The starting design is a 126-residue nanobody that settles into no reliable position on its target, formate dehydrogenase subunit delta from Pseudonocardia (possibly just one domain of it). All structures and outcomes here come from computation, not from experiments.

Target: MKREESSIPTNVRMANDLAPYVRHFPAAVAHVELAEYLRRYWDSRMRLALFAQIDADQSGSDPLVLAAVALLRGQGTSLPDGP

Starting nanobody: QVQLVESGGGLVQAGGSLRLSCAVSGRTLNIVSVGWFRQAPGKEREFVATIYWSSGRTLYADSVKGRFTISRDTAKNMVFLQMNSLKIEDTALYYCAVRQAVFSGGGSPSGAKIYWGQGTQVTVSS

The predicted pose of the binder on its target:
């Protein structure tokens, strides 16, 4: 238990490390910003590995990461937009 | 480093219109999004609108949807917020914010940074 961060899968840990960079936004926006980052700057291999690692065990994941991944994977993979 | 210069704030009557501008300069590669936030006295900073740089997609707070329009000029690295049908509750200090991806020395995405402007005051009078 005291080594939870060292036992966190690599892609989950990398995604958790992004959460501070979006925390200035309200939560409803922060997860959209994080999802757009992952869509734009992580390749499909990195995203699929993240999904598999979360599916195996969610307990090491930041809530913003879980919300962003749900957005990326859910309902046709669309993010909210205005156009 | 990224520098932000906001302009276009002022005093306007309710029902009127105002256009805010944000000029983004300096190290401007890998912009994820540029957005507007606002803070009224005694309230927490609230999201207003954002535009995603590569796709052009926009996102609006429910309180401004249909009245405000965010747009961009990628050639000039400028973002605009057109505010129509202004209400007294729109009175706030409006901040431009830029989120930029950061890469490690090997070219892998390793984080993001957010840069804030100093804000421009919008005051809506009855």
């Amino acid at each position: 238990m005291k080594r939870e961060e060292s036992s966190i899968p690599t892609n989950v840990r990398m995604a958790n490390d992004l959460a501070p960079y979006v925390r200035h936004f309200p939560a409803a926006v922060a997860h959209v910003e994080l999802a757009e980052y992952l869509r734009r700057y992580w390749d499909s291999r990195m995203r699929l590995a993240l999904f598999a690692q979360i599916d195996a065990d969610q307990s090491g994941s930041d809530p913003l990461v879980l919300a962003a991944v749900a957005l990326l994977r859910g309902q046709g993979t669309s993010l909210p937009d205005g156009p | 480093q990224v520098q932000l210069v906001e302009s276009g704030g002022g005093l306007v009557q309710a029902g009127g219109s105002l256009r805010l501008s944000c000029a983004v300069s300096g190290r401007t590669l890998n912009i994820v999004s540029v957005g507007w936030f606002r803070q009224a006295p005694g309230k927490e900073r609230e999201f207003v609108a954002t535009i995603y740089w590569s796709s052009g997609r926009t996102l609006y707070a429910d309180s401004v949807k249909g009245r405000f329009t965010i747009s961009r000029d990628t050639a000039k690295n400028m973002v605009f917020l057109q505010m129509n049908s202004l209400k007294i509750e729109d009175t706030a200090l409006y901040y431009c914010a830029v989120r930029q991806a950061v890469f490690s020395g090997g070219g892998s995405p390793s984080g993001a940074k957010i840069y804030w402007g100093q804000g421009t005051q919008v005051t809506v009078s009855s």

Numbering runs sequentially along each chain, with no antibody scheme. Swaps are always in the nanobody, and target residues are labelled as such. Each variant is compared with the parent sequence, meaning the best design so far.

The first variant is S55G+R57G, in CDR2, where neither residue has a definable contact. The predicted effect is affinity-reducing, and there is still no dependable pose. Glycines may loosen the loop, but there are no contacts to check that against.

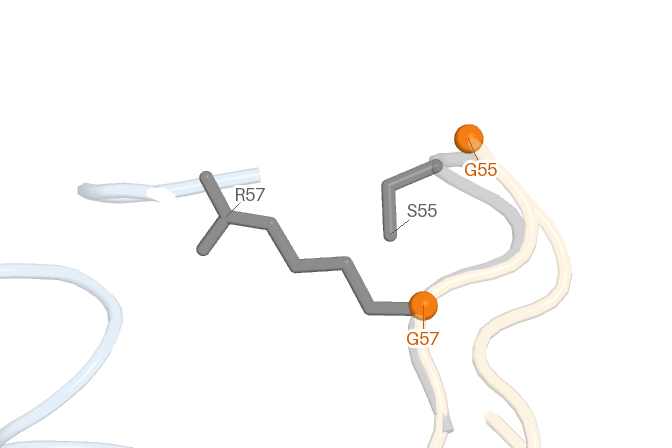
S55G+R57G with the old binder laid onto the new pose, old side chains gray and new ones orange; no target residue (blue in the close-ups) is near enough to draw. The close-ups each come from a single predicted structure, whose polar contacts are dashed; a bond that most other predictions lack is treated as absent in the text.

T58L+S110G changes one residue in CDR2 and one in CDR3, again with no known partners. This binder is predicted to grip the target worse. Its placement stays uncertain, so the contacts offer no explanation.

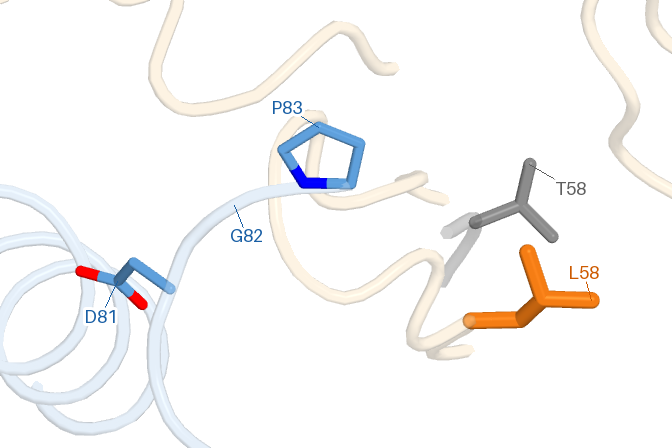
T58L, with target D81, G82 and P83.

V32I+R99L alters CDR1 and CDR3, neither yet placed on the target. Predicted recognition is far better, and this becomes the parent sequence. A defined interface appears, with I32 against target E36, Y37 and Y41, and L99 against target E33, all on one helix. Both swaps add hydrophobic character, which plausibly suits the tyrosines and the carbon stems of the glutamates, though their shares can't be separated.

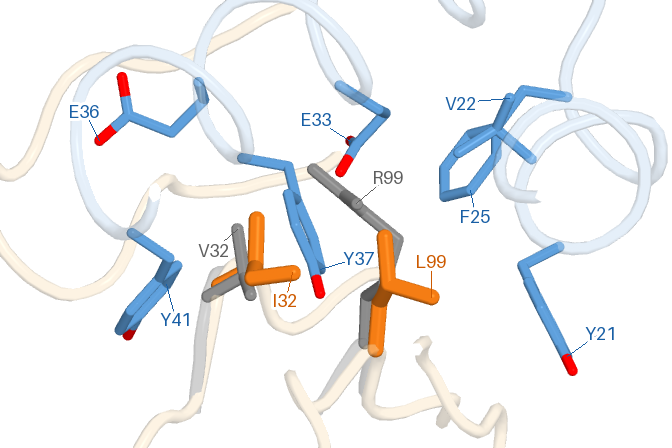
V32I+R99L, with target Y21, F25, E33, E36, Y37 and Y41.

Next is I31L+S33G+S54N. I31 grazes target Y41, S33 hydrogen-bonds to target E33, and S54 bonds to target E36, R39 and R40. The swaps are predicted to be strongly affinity-reducing. L31 makes a backbone bond to target Y41, but G33 has no steady contact, N54 only rests on target R40, and L99 leaves target E33. Losing both serines' hydrogen bonds is the likely cost.

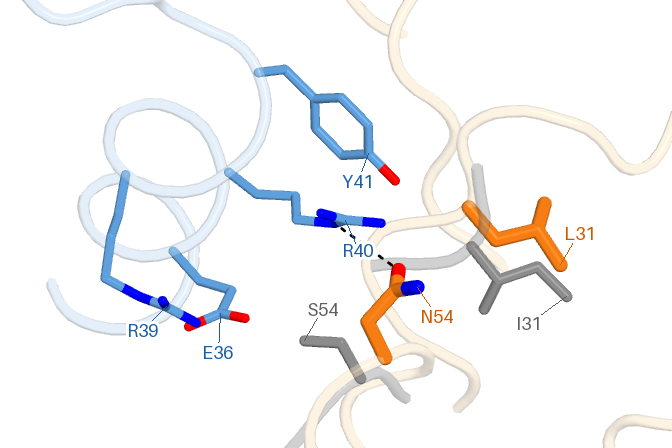
I31L+S54N, with target E36, R39, R40 and Y41.

In Y52F+K113E, the original tyrosine lies on target V32, E33 and E36 and hydrogen-bonds to that E33, while the lysine brushes target Y21. The modelled grip is far better, and both swaps are carried forward. F52 keeps the packing, E113 still only brushes target Y21, and L99 now reaches that ring. S54 loses its bonds to target E36 and R39. The ring at 52 seems to matter more than its hydroxyl, but the charge reversal may contribute, and the contacts don't explain so large a gain.

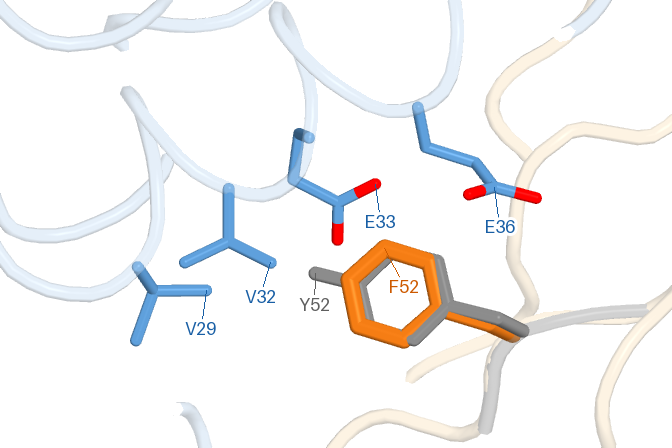
Y52F, with target V29, V32, E33 and E36.

L99N+A101I+E113W reworks CDR3, where L99 touches target Y21 and E33, A101 sits against target Y37 and Y41, and E113 skims target Y21. Computed recognition is much poorer. N99 shifts to target F25, I101 keeps only target Y37, and W113 finds no stable partner. P109 also comes off target Y37 and W42, suggesting that the loop no longer seats properly.

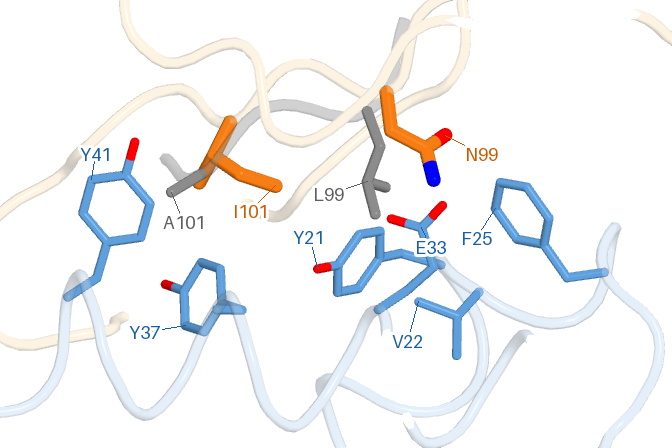
L99N+A101I, with target Y21, F25, E33, Y37 and Y41.

I32Y+T58N replaces the isoleucine lying on target E36, Y37 and Y41, and a threonine that barely reaches target D81. The prediction is a large loss of affinity. Y32 keeps the two target tyrosines but not E36, N58 makes no lasting contact, and L99 loses target E33. The ring may be too large for the space isoleucine fills.

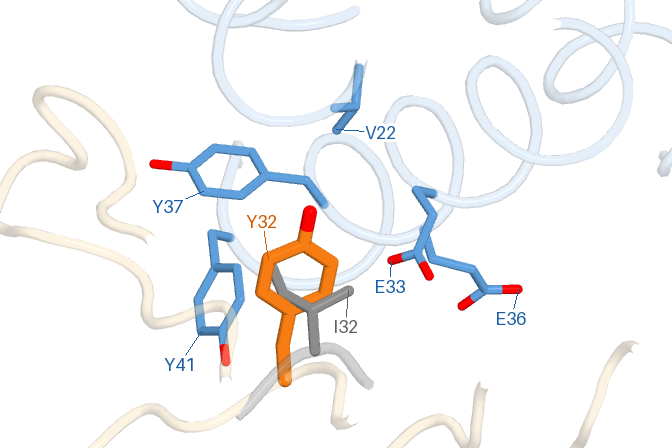
I32Y, with target E33, E36, Y37 and Y41.

For T50K+P109Y, T50 starts in light contact with target F25, V29 and E33, and P109 nestles against target Y37, Y41, W42 and M46. The binder is expected to grip far worse, and it has no trustworthy pose. Either larger side chain could crowd the interface, and removing proline may also change the shape of CDR3.

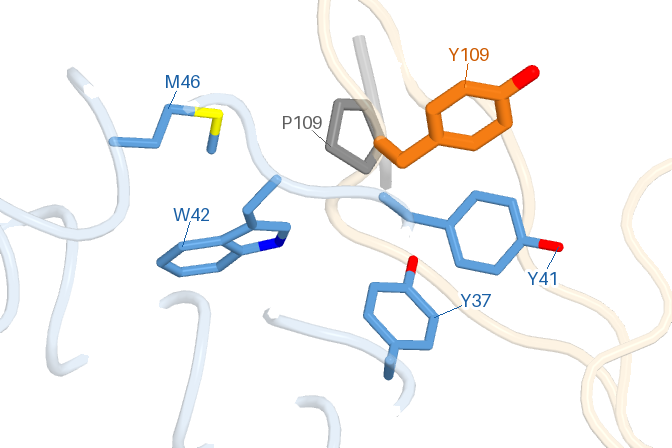
P109Y, with target Y37, Y41, W42 and M46.

F52G+A101G+P109R takes the ring off target V32, E33 and E36, the methyl off target Y37 and Y41, and the proline out of its aromatic niche. Predicted recognition drops sharply, and the placement becomes uncertain. This probably reflects stripping three nonpolar contacts while introducing a charge beside target W42 and M46.

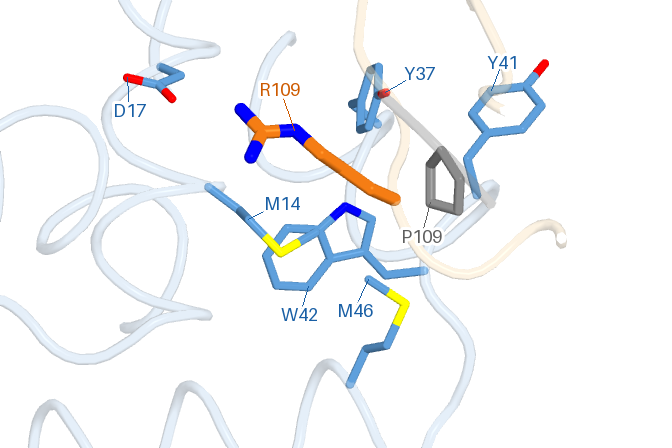
P109R laid onto the earlier design's pose, with target Y37, Y41, W42 and M46.

F52R+A112P+I114E changes that same ring, an alanine touching target Y21 and Y37, and an isoleucine resting on target H24. The set is computed to be strongly affinity-reducing. R52 forms a salt bridge with target E33 and P112 adds target L18, but E114 only skims target Y21, and N30 lets go of target Y41. The salt bridge apparently can't repay the lost packing.

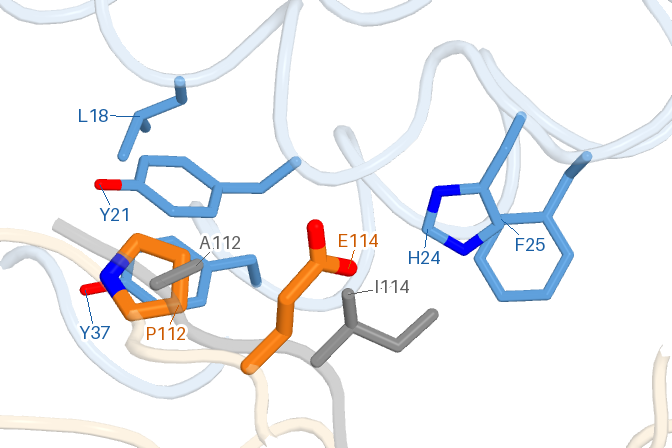
A112P+I114E, with target L18, Y21, H24, F25 and Y37.

In T50F+S54F+F103Q, the old residues lie near target F25, V29 and E33 (T50), on target R40 (S54) and on target Y41 (F103). The predicted grip is much weaker, with no dependable pose. Rings may not fit where two small hydroxyl residues sat, and glutamine gives up an aromatic contact.

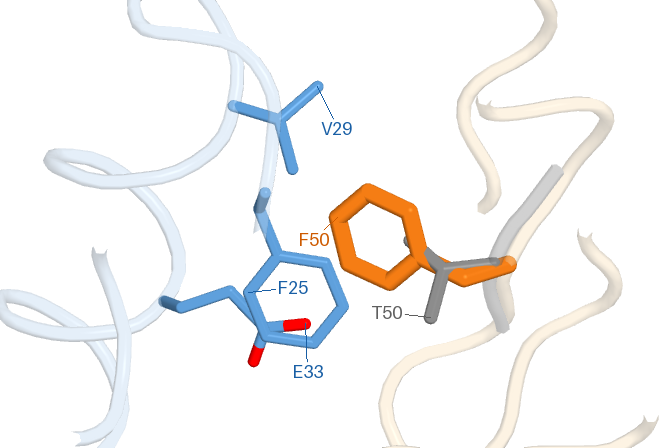
T50F, with target F25, V29 and E33.

T50S+A112Q trims the lightly engaged threonine and lengthens the alanine beside target Y21 and Y37. Modelled recognition is far poorer. S50 hydrogen-bonds to target E33, and Q112 bonds to the backbone of target L18 while packing on L18, Y21 and Y37. However, L99 loses target Y21 and P109 loses target Y37. The contacts alone don't settle the cause, but burying an amide in this hydrophobic patch may cost more than its bond returns.

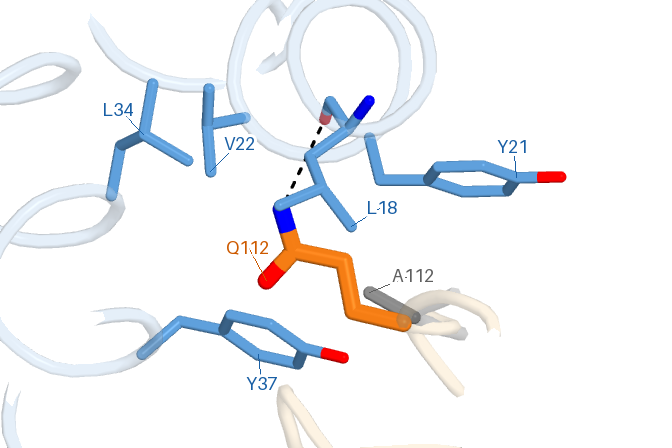
A112Q, with target L18, Y21, V22, L34 and Y37.

V102Y+F103W+A112Y enlarges three CDR3 residues: V102 grazes target Y37, F103 lies on target Y41, and A112 meets target Y21 and Y37. The computed effect is strongly affinity-reducing, and the binder can no longer be placed reliably. Three bigger rings probably overfill a surface already lined with tyrosines.

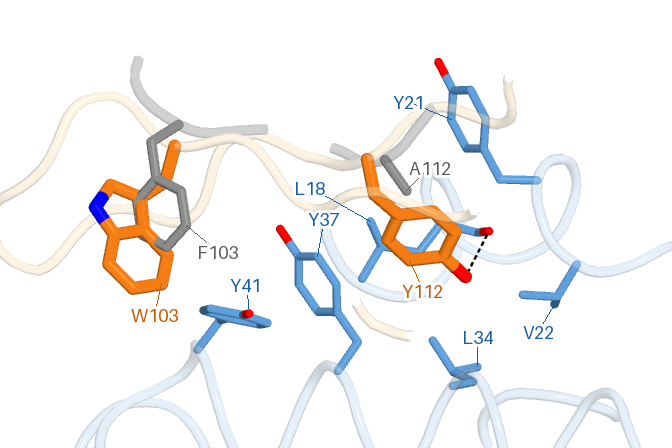
F103W+A112Y, with target L18, Y21, Y37 and Y41.

Then comes N30R+F52Y+L99H. N30 packs and backbone-bonds to target Y41, F52 covers target V32, E33 and E36, and L99 touches target Y21 and E33. This binder is predicted to grip worse. R30 keeps the old contacts, Y52 and H99 both hydrogen-bond to target E33, and H99 also meets target F25 and the backbone of target Y21. P109 loses target Y41. Extra polar partners for that glutamate seem a poor trade for nonpolar packing.

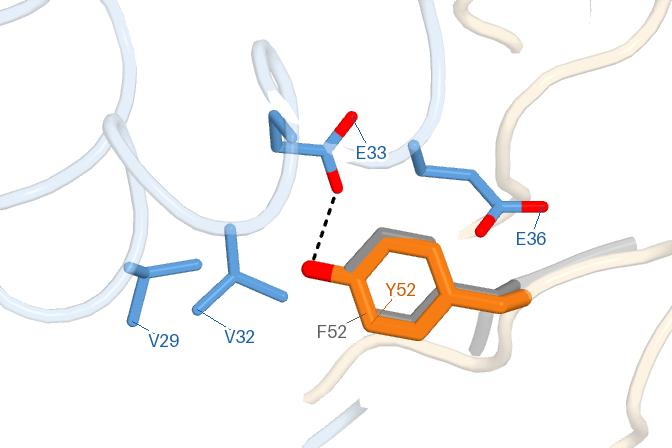
F52Y, with target V29, V32, E33 and E36.

F52R+L99N combines two swaps seen separately, at positions that both pack on target E33. Predicted recognition is far poorer. R52 touches only target E36, with no salt bridge this time, and N99 just brushes target Y21, V22, F25 and E33. This points again to hydrophobic packing at one or both positions.

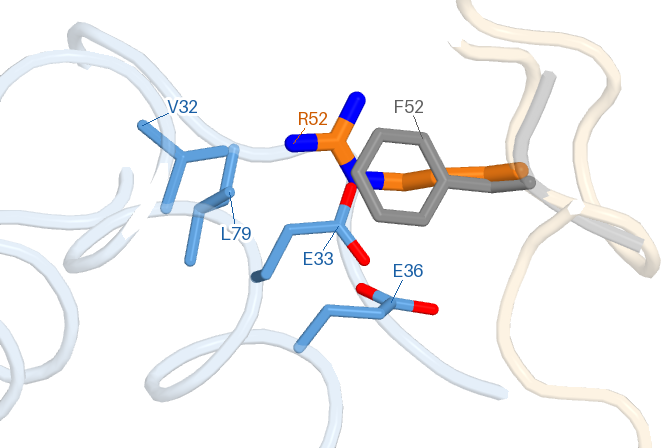
F52R, with target V32, E33, E36 and L79.

In S55H+V102L+A112I, S55 has no steady partner, V102 skims target Y37, and A112 sits against target Y21 and Y37. The prediction is affinity-enhancing, and all three enter the parent sequence. H55 hydrogen-bonds to target E36, S54 regains target E36 and R39, and I112 extends to target L18, while L102 makes no stable contact. L99 moves from target Y21 to F25, and I32 and P109 each lose a tyrosine contact. Better filling at 112 and the added CDR2 bonds are both plausible reasons.

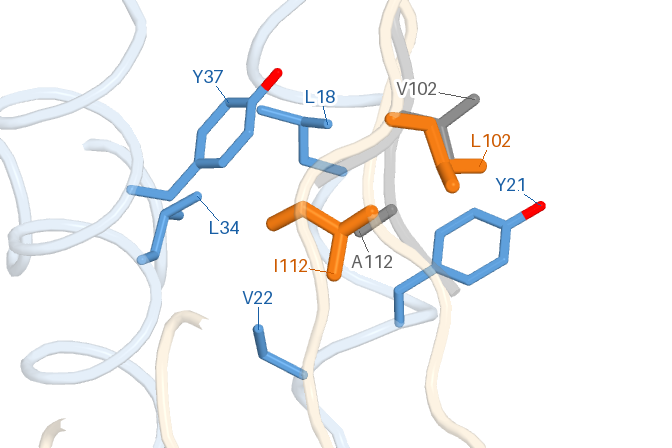
V102L+A112I, with target L18, Y21, V22, L34 and Y37.

I112P+E113P replaces the isoleucine on target L18, Y21 and Y37 and the glutamate grazing target Y21. The modelled grip is about the same, so the parent sequence stays. P112 keeps both tyrosines and P113 packs on target Y21. I32 regains target Y41 and I114 reaches target F25, but P109 loses target W42 and M46. Gains and losses appear to cancel.

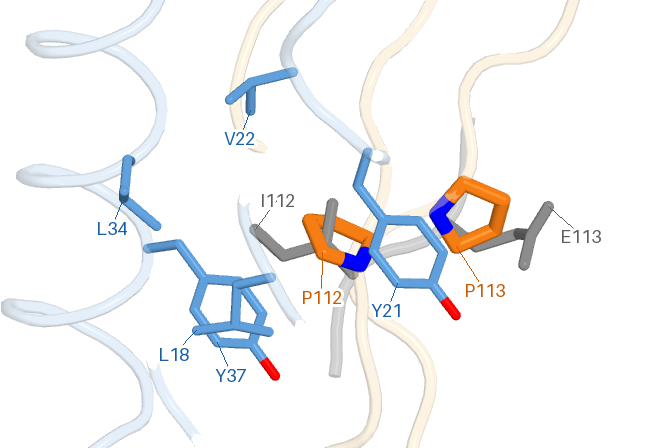
I112P+E113P, with target L18, Y21, V22, L34 and Y37.

N30I+S33N changes the CDR1 residues that bond to target Y41 and E33, respectively. Computed recognition is much poorer. I30 retains the packing without the backbone bond, and N33 still bonds to target E33 while also pressing on it. Elsewhere, I31 loses its backbone bond to target R40, I32 loses target E36, and S54 loses target R39. The added bulk may nudge CDR1 out of place.

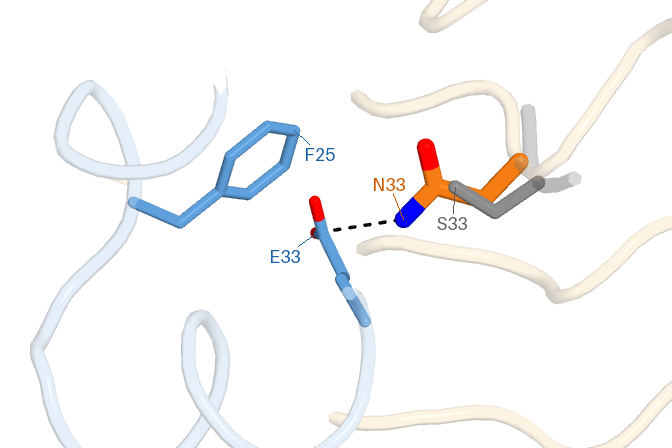
S33N, with target F25 and E33.

S33T+L99K alters the serine bonded to target E33 and the leucine lying on target F25 and E33. The pair is predicted to be strongly affinity-reducing. T33 keeps the bond, and K99 keeps the packing while adding a salt bridge to target E33 and a bond to the backbone of target Y21. Yet I31, I32 and S54 lose the same contacts as with N30I+S33N. That shared pattern suggests little spare room at 33, though burying lysine could also be costly.

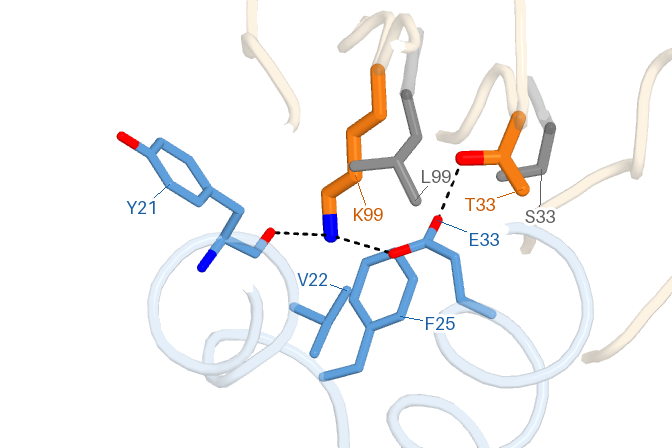
S33T+L99K, with target Y21, V22, F25 and E33.

The best design overall is V32I+Y52F+S55H+R99L+V102L+A112I+K113E. It has a well-defined modelled interface and is predicted to bind far better than the start.

Its sequence: QVQLVESGGGLVQAGGSLRLSCAVSGRTLNIISVGWFRQAPGKEREFVATIFWSHGRTLYADSVKGRFTISRDTAKNMVFLQMNSLKIEDTALYYCAVLQALFSGGGSPSGIEIYWGQGTQVTVSS

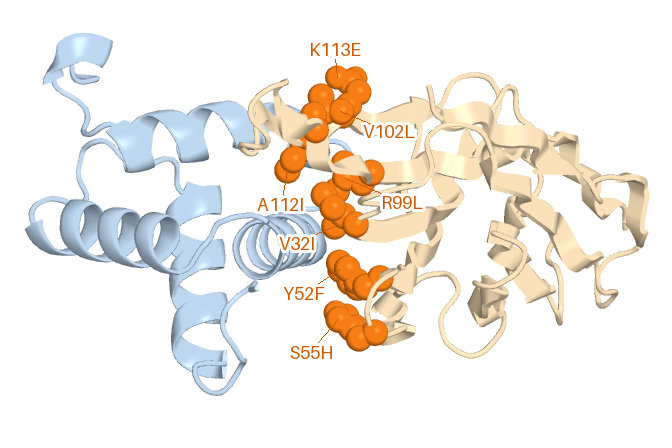
The final complex, with the target pale blue, the binder pale orange and the side chains that differ from the start as orange spheres.

For this target, the predictions favor close nonpolar packing supported by a few hydrogen bonds, bearing in mind that every swap was tried in company. The nanobody's I32, F52 and L99 cover the target helix from V32 to Y37, with L99 also reaching target F25. Medium aliphatic side chains suit 32 and 99, and phenylalanine suits 52. In CDR3, a small A101, an aromatic F103 and P109 meet target Y37, Y41, W42 and M46. Position 112 favors a compact nonpolar residue beside target Y21 and Y37, with isoleucine also reaching target L18. I114 and the untested framework residues F37, F47 and W116 cover the target's H24 to P26 loop.

On the polar side, the predictions favor a small serine at 33 for target E33, and S54 and H55 for target E36, with S54 also bonding to target R39. Backbone bonds from N30, I31 and G111 to target Y41, R40 and Y37 complete the interface. They disfavor bulk at 33 and 50, large rings at 32 and 112, replacing P109, and polar or charged residues at 52 and 99. Target E33 looks like an invitation to add a salt bridge, but both variants that form one are predicted to bind far worse.